The target is a glycine zipper family protein from Bacteroidota, possibly only one domain of a longer chain. Glycine zippers are helices whose regularly spaced glycines let neighboring helices pack closely.

Target sequence: MISENIQQMRNTEKAIISTMTLLSSLVTYWYAKAAEKDAAPLVMIGGFVGSLIGEAIAEKVNKINKNN

The binder is a nanobody of 120 residues, and both chains are numbered sequentially as shown, not by an antibody scheme.

Starting binder sequence: EVQLVESGGGLVQPGGSLRLSCTTSTSLSDVFPTGWYRQAPGKQRELVASINLVGVTIYADSMKGRFTISRDNARNTVFLEMNNLTTEDTAVYYCNALVRVSVDGLEGYWGQGTQVTVSS

The site spans two target helices and the loop joining them. The first helix offers K14, A15, S18, T19, T21, L22, L26 and Y29; the loop offers E36 and K37; the second helix offers A40, V43, M44, G47, F48, S51, L52 and E55. It is mostly greasy, with polar spots at S18, T19 and S51 and a negative charge at E55. Structures and binding outcomes here are all computed; nothing is measured in a laboratory.

In the starting model, binder CDR1 and CDR2 cover the first helix: P33 sits on T21 and L22, N52 hydrogen-bonds to T19, and V56 and I58 rest on L22. Binder CDR3 covers the second helix, with L98 against V43 and M44, L106 against F48, and R100 paired with E55. Framework residues Y37, Q44 and L47 hold the loop end. Each step below is compared with the working design, the best so far.

Here's what step 1, F32L/V103K, does to this binder: it is predicted to leave affinity about unchanged, so the working design stays as it is. In CDR1, F32 only skims I17, S18 and T21; L32 settles against T21, and its backbone hydrogen-bonds to S18. In CDR3, V103 grazes F48, while K103 comes just within reach of E55. Elsewhere L98 loses V43, and R100 loses F48 and S51. Those losses may offset the CDR1 gains.

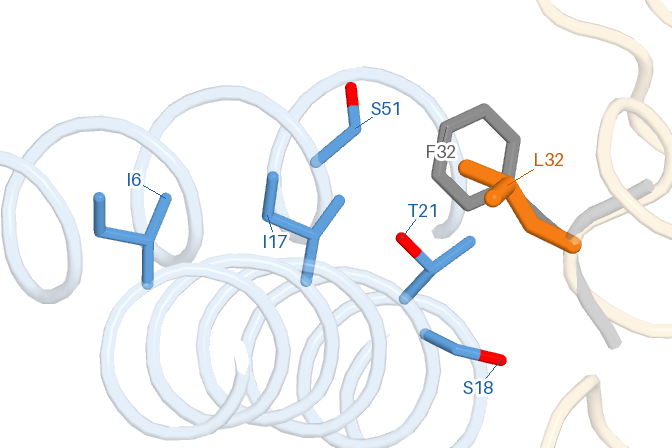
F32L in CDR1, with the old side chain in gray, the new one in orange and target residues including I17, S18 and T21 in blue. Here and below, any dashes link polar atoms that lie close in one sampled model; some don't hold up in repeat predictions, and the text doesn't count them.

Entry for step 2, F32L/L106A; relative to the working design, binding is predicted to improve, and both replacements are carried forward. L32 now makes firm contact with I17, S18 and T21, which F32 only grazes. In CDR3, L106 rests on I45 and F48; A106 gives up both, but its backbone hydrogen-bonds to S51. L98 shifts from V43 and M44 to G47, and R100 loses F48. A smaller side chain at 106 possibly lets the loop sit closer to the helix, though the two replacements cannot be separated.

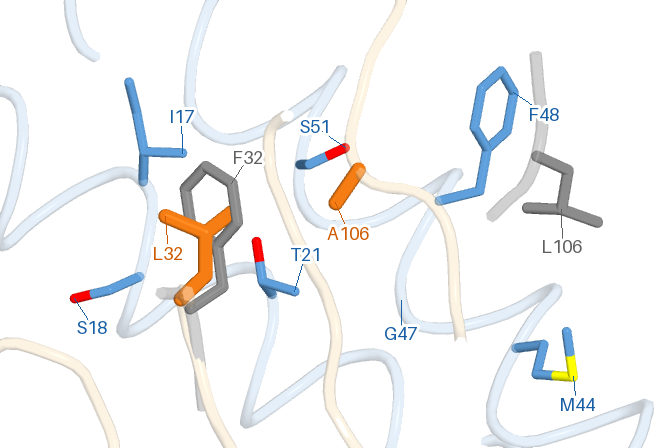
F32L and L106A, with target residues including I17, S18, T21, F48 and S51.

Here's the takeaway for step 3, P33S/N52F: predicted binding deteriorates badly, and the working design is kept. P33, in CDR1, lies against T21 and L22. N52, in CDR2, touches S18 and L22 and hydrogen-bonds to T19. The model finds no reliable placement for the variant, so its new contacts cannot be read. Phenylalanine is larger than asparagine and cannot replace its side-chain hydrogen bonding, which is a plausible reason for the drop, but the pair is not resolved.

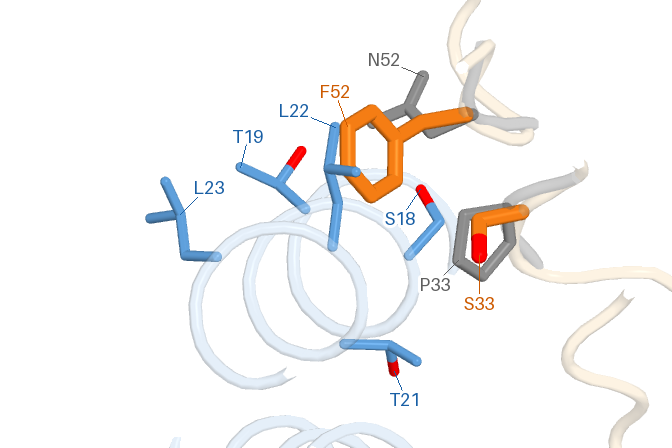
P33S and N52F laid onto the earlier design's pose, with target residues including S18, T19, T21 and L22.

For the binder carrying P33K/D104F, step 4, the association with the target is predicted to be strongly disfavored relative to the working design, which does not change. P33 still covers T21 and L22, and D104, in CDR3, just brushes F48 and L52. No trustworthy pose emerges for the variant. Lysine would bring a charge to a spot lined partly by leucine, which probably suits it poorly; how much D104F contributes is unknown.

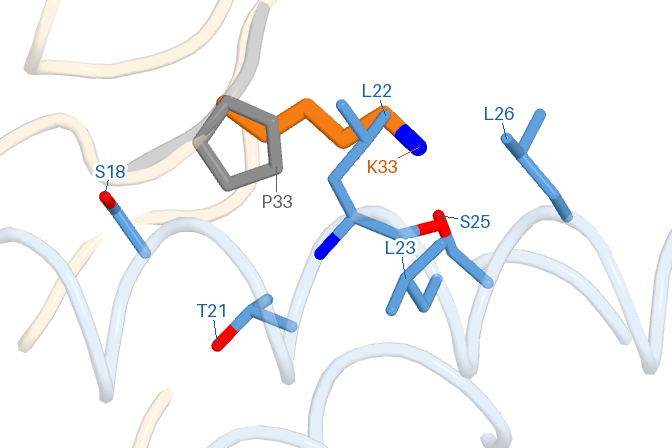
P33K laid onto the earlier design's pose, with target residues including T21, L22 and L26.

Here's what step 5, D104Y/A106L, does to this binder: it is predicted to lower affinity, and neither replacement is kept. Both sit in CDR3. Y104 only skims F48, much as D104 does, and loses its slight touch on L52. L106 gains G47 and F48, but the backbone hydrogen bond from A106 to S51 disappears. L98 trades G47 for M44. The extra bulk of the two side chains may disturb the loop, so added greasy contact at 106 does not pay off here.

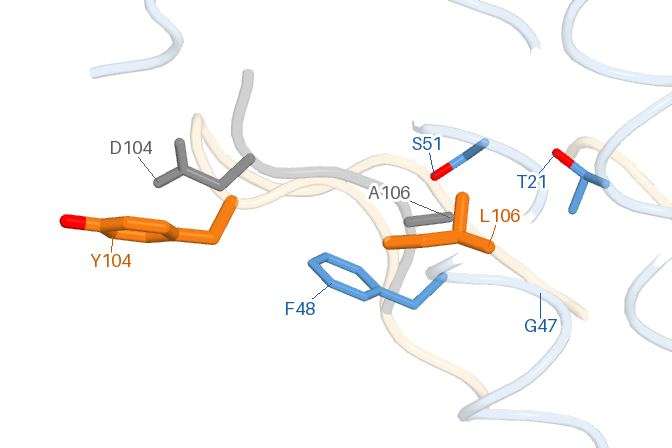
D104Y and A106L, with target residues G47, F48 and S51 among those drawn.

Entry for step 6, I58F/L98H; relative to the working design, binding is predicted to deteriorate sharply, and the design is left alone. I58, in CDR2, presses on L26 of the first helix, while L98, in CDR3, touches T21 and G47 between the helices. The variant has no dependable pose, so neither new side chain can be placed. Histidine is more polar than leucine and likely fits this greasy region less well, but I58F may be equally to blame.

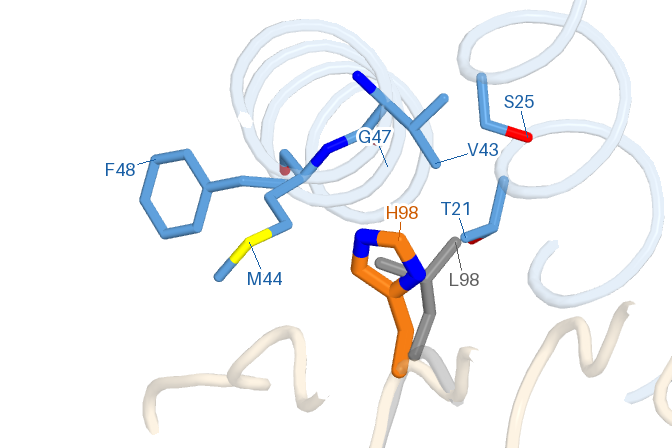
L98H laid onto the earlier design's pose, with target residues including T21, V43, M44 and G47.

Here's the takeaway for step 7, S50T/G108F: predicted binding deteriorates by a large margin, and the working design stands. S50, in CDR2, lies at the edge of contact with L22, and G108, in CDR3, is similarly marginal to M44. The prediction gives no credible arrangement for the variant. Replacing glycine, which has no side chain, with bulky phenylalanine probably crowds the space near M44, although S50T is not tested apart from it.

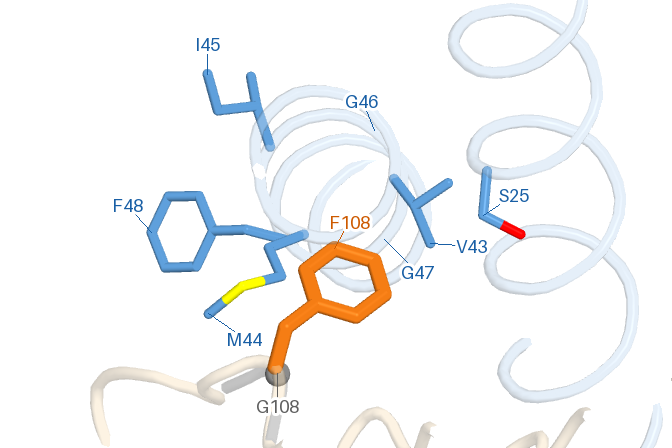
G108F laid onto the earlier design's pose, with target residues including V43, M44 and G47.

For the binder carrying S50N/V103K, step 8, the association with the target is predicted to be favored over the working design, and both replacements are adopted. N50, in CDR2, makes fuller contact with L22 than S50, which only grazes it. K103, in CDR3, lies firmly against E55, where V103 has a glancing touch. A positive lysine beside a negative glutamate is a sensible match, and the longer N50 reaches further, but their shares of the gain are unknown.

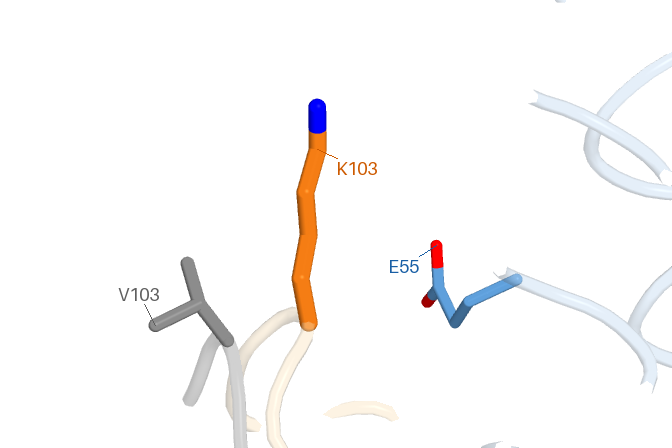
V103K, with target residue E55.

Here's what step 9, D104P/G105S, does to this binder: it is predicted to lower affinity, and it is dropped. These neighbors lie in CDR3. P104 swaps D104's faint touch on F48 and L52 for an equally faint one on S51 and E55, while S105 gains solid contact with F48 and L52. Meanwhile R100 loses its salt bridge with E13, and K103 loses E55. Weakened charge pairing is a likely reason, outweighing the new contact from S105.

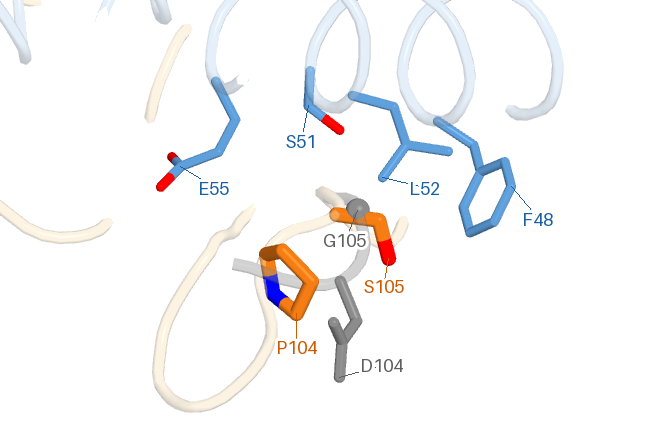
D104P and G105S, with target residues F48, S51, L52 and E55.

Entry for step 10, N52H/I58L; relative to the working design, binding is predicted to deteriorate heavily, and nothing is carried forward. Both residues are in CDR2 and face the first helix: N52 reaches S18, L22 and T19, the last through a hydrogen bond, and I58 rests on L26. The variant's pose is too uncertain to interpret. Histidine has a bulkier side chain than asparagine and may not fit the same polar spot; the leucine, similar in size to isoleucine, seems the milder replacement.

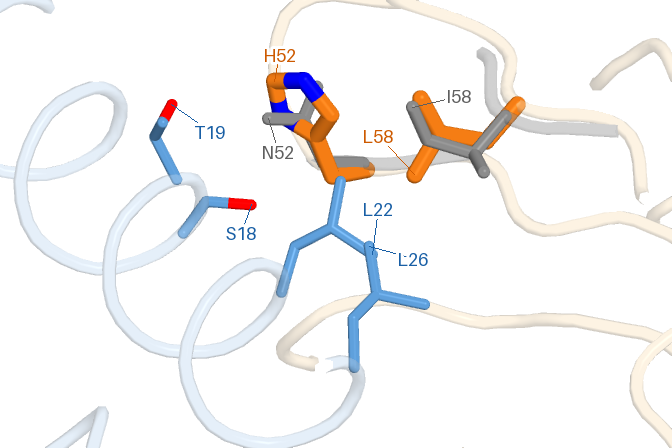
N52H and I58L laid onto the earlier design's pose, with target residues S18, T19, L22 and L26.

Here's the takeaway for step 11, L32G/D104L: predicted binding deteriorates, and the working design remains. L32, in CDR1, covers I17, S18 and T21; G32 keeps only a slight touch on S18. In CDR3, L104 brushes F48 and L52 just as D104 does, so the greasier residue gains no real contact. The lost side chain at 32 is the clearest change and the likelier cause.

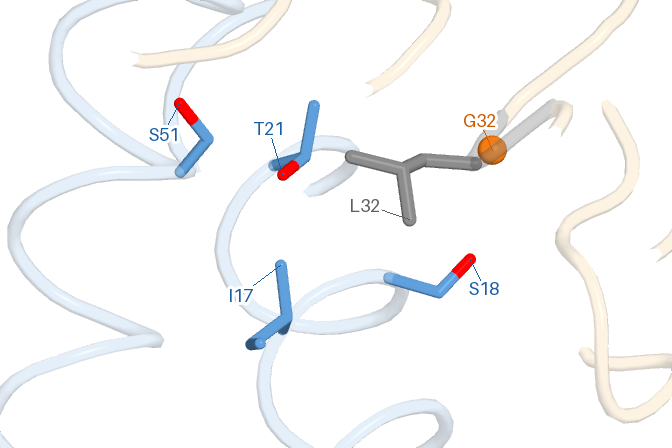
L32G, with target residues including I17, S18 and T21.

For the binder carrying N52S/G105S, step 12, the association with the target is predicted to be strongly disfavored relative to the working design, which is retained. N52 again supplies the contacts to S18 and L22 and the hydrogen bond to T19, while G105 in CDR3 merely skims F48, S51 and L52. No firm pose is available. Serine is polar but shorter than asparagine, so it may not reach T19 in the same way; G105S could also contribute.

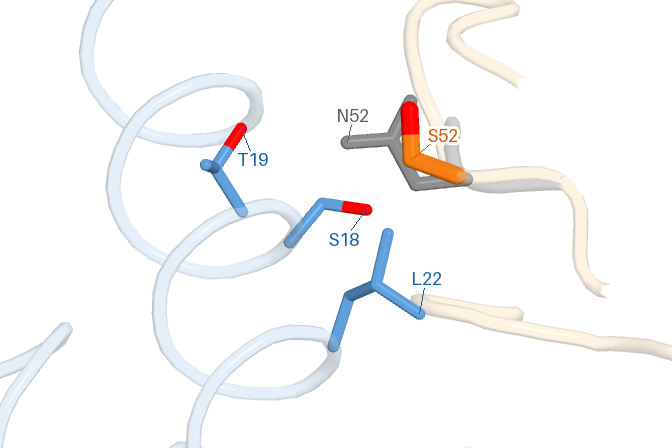
N52S laid onto the earlier design's pose, with target residues S18, T19 and L22.

Here's what step 13, L53I/L98Y, does to this binder: it is predicted to lower affinity, so the working design is unchanged. I53, in CDR2, keeps L53's contact with K14 and backbone hydrogen bond to S18, and adds side-chain contact there. Y98, in CDR3, holds T21 and G47, adds S25 and M44, and hydrogen-bonds to the backbone of V43. Yet L32 loses T21, N52 loses S18 and K103 loses E55. The contacts alone do not settle why the gains fall short.

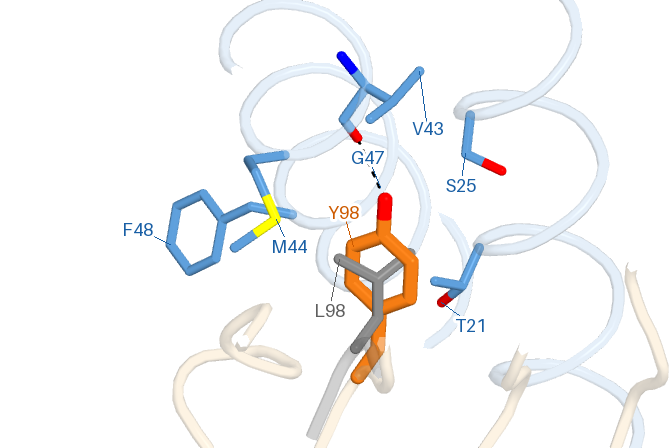
L98Y, with target residues including T21, S25, V43, M44 and G47.

Entry for step 14, L98F/D104S; relative to the working design, predicted binding persists about unchanged, and the replacements are not carried forward. F98 touches T21 and G47 as L98 does, and adds S25, V43 and M44. S104 remains as marginal to F48 and L52 as D104. Once more L32 loses T21 and K103 loses E55. The wider aromatic contact at 98 is perhaps cancelled by these losses.

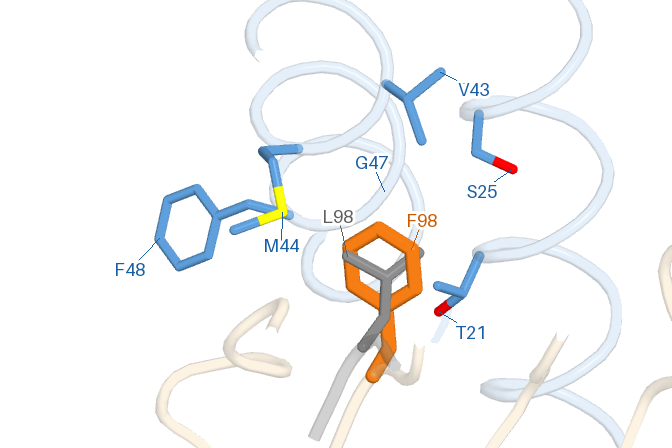
L98F, with target residues including T21, S25, V43, M44 and G47.

Here's the takeaway for step 15, L98R/R100M: predicted binding deteriorates, and the working design holds. Both positions are in CDR3. R98 keeps T21 and G47, adds F48, and hydrogen-bonds to the backbone of M44 and G47. M100, however, rests on K14 and cannot form the salt bridges that R100 makes with E13 and E55. K103 also loses E55. Losing the charge pairing at 100 is a probable reason, though L98R is not isolated.

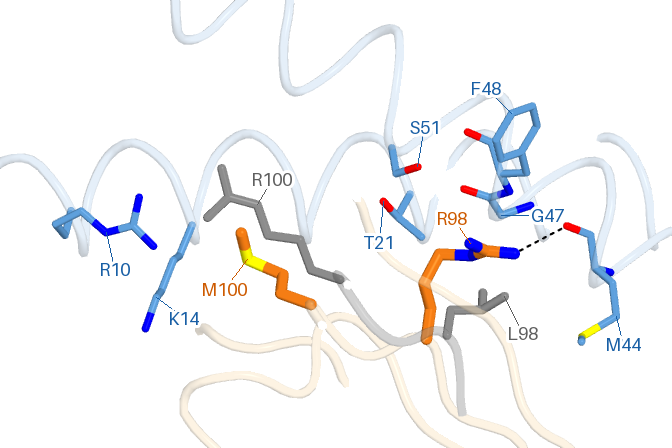
L98R and R100M, with target residues including K14, T21, M44, G47 and F48.

For the binder carrying P33S/N96M, step 16, the association with the target is predicted to be favored over the working design, and both replacements are carried forward. S33, in CDR1, keeps L22 but gives up P33's contact with T21. M96, in CDR3, presses on V43, which N96 only grazes, and Q44 gains a hydrogen bond to the backbone of K37. Greasy methionine suits V43 better than polar asparagine, a reasonable but unproven source of the gain.

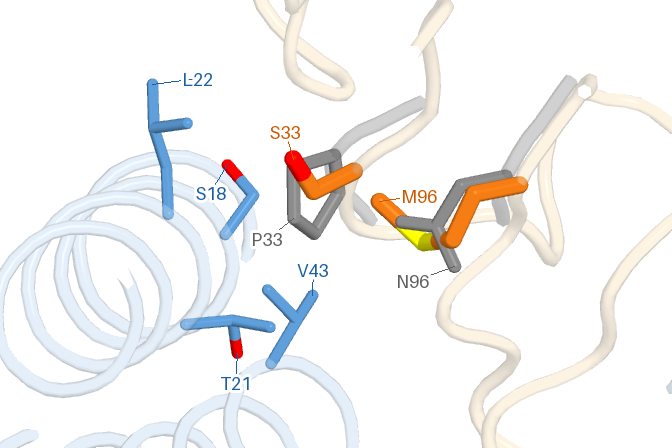
P33S and N96M, with target residues S18, T21, L22 and V43.

The best design overall is the one from step 16. It differs from the starting binder by F32L, P33S, S50N, N96M, V103K and L106A, and its binding is predicted to be far better.

Final binder sequence: EVQLVESGGGLVQPGGSLRLSCTTSTSLSDVLSTGWYRQAPGKQRELVANINLVGVTIYADSMKGRFTISRDNARNTVFLEMNNLTTEDTAVYYCMALVRVSKDGAEGYWGQGTQVTVSS

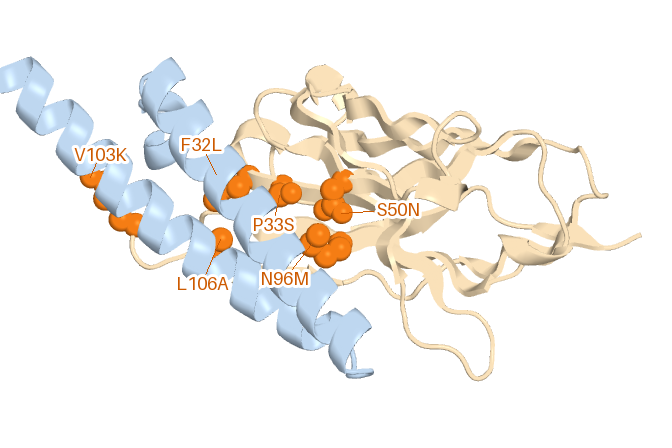
The whole final complex, with the target in pale blue, the binder in pale orange and the side chains that differ from the start as orange spheres.

On these predictions, the target wants a binder that covers both helices with mostly greasy, well-fitted side chains and places polar or charged ones only where they have partners. On the first helix, binder position 52 favors asparagine, beside S18, T19 and L22: phenylalanine, histidine and serine all coincide with large predicted losses, though each comes with a second replacement. Position 32 favors leucine over glycine, and position 50 appears to favor asparagine over serine. Position 33 accepts serine in the best design, while lysine there accompanies a large loss. Isoleucine at 58 is best left in place against L26, since both tested alternatives come with steep drops, again in pairs.

On the second helix, position 98 favors leucine. Phenylalanine roughly matches it in its pair, whereas tyrosine, arginine and histidine accompany losses, so more contacts there do not guarantee stronger predicted binding. Methionine at 96 suits V43. Arginine at 100 and lysine at 103 suit the acidic E55, and replacements that cost them their charged partners deserve caution. Alanine at 106 looks preferable to leucine despite touching less.

The rest of CDR3 calls for restraint. At 104, phenylalanine, tyrosine, proline and leucine all accompany losses, while serine appears in a pair that breaks even; a small or polar residue seems safest. Glycine is the prudent choice at 105 and 108. Because every step joins two replacements, these remain preferences of the model, and single replacements would be needed to separate their effects.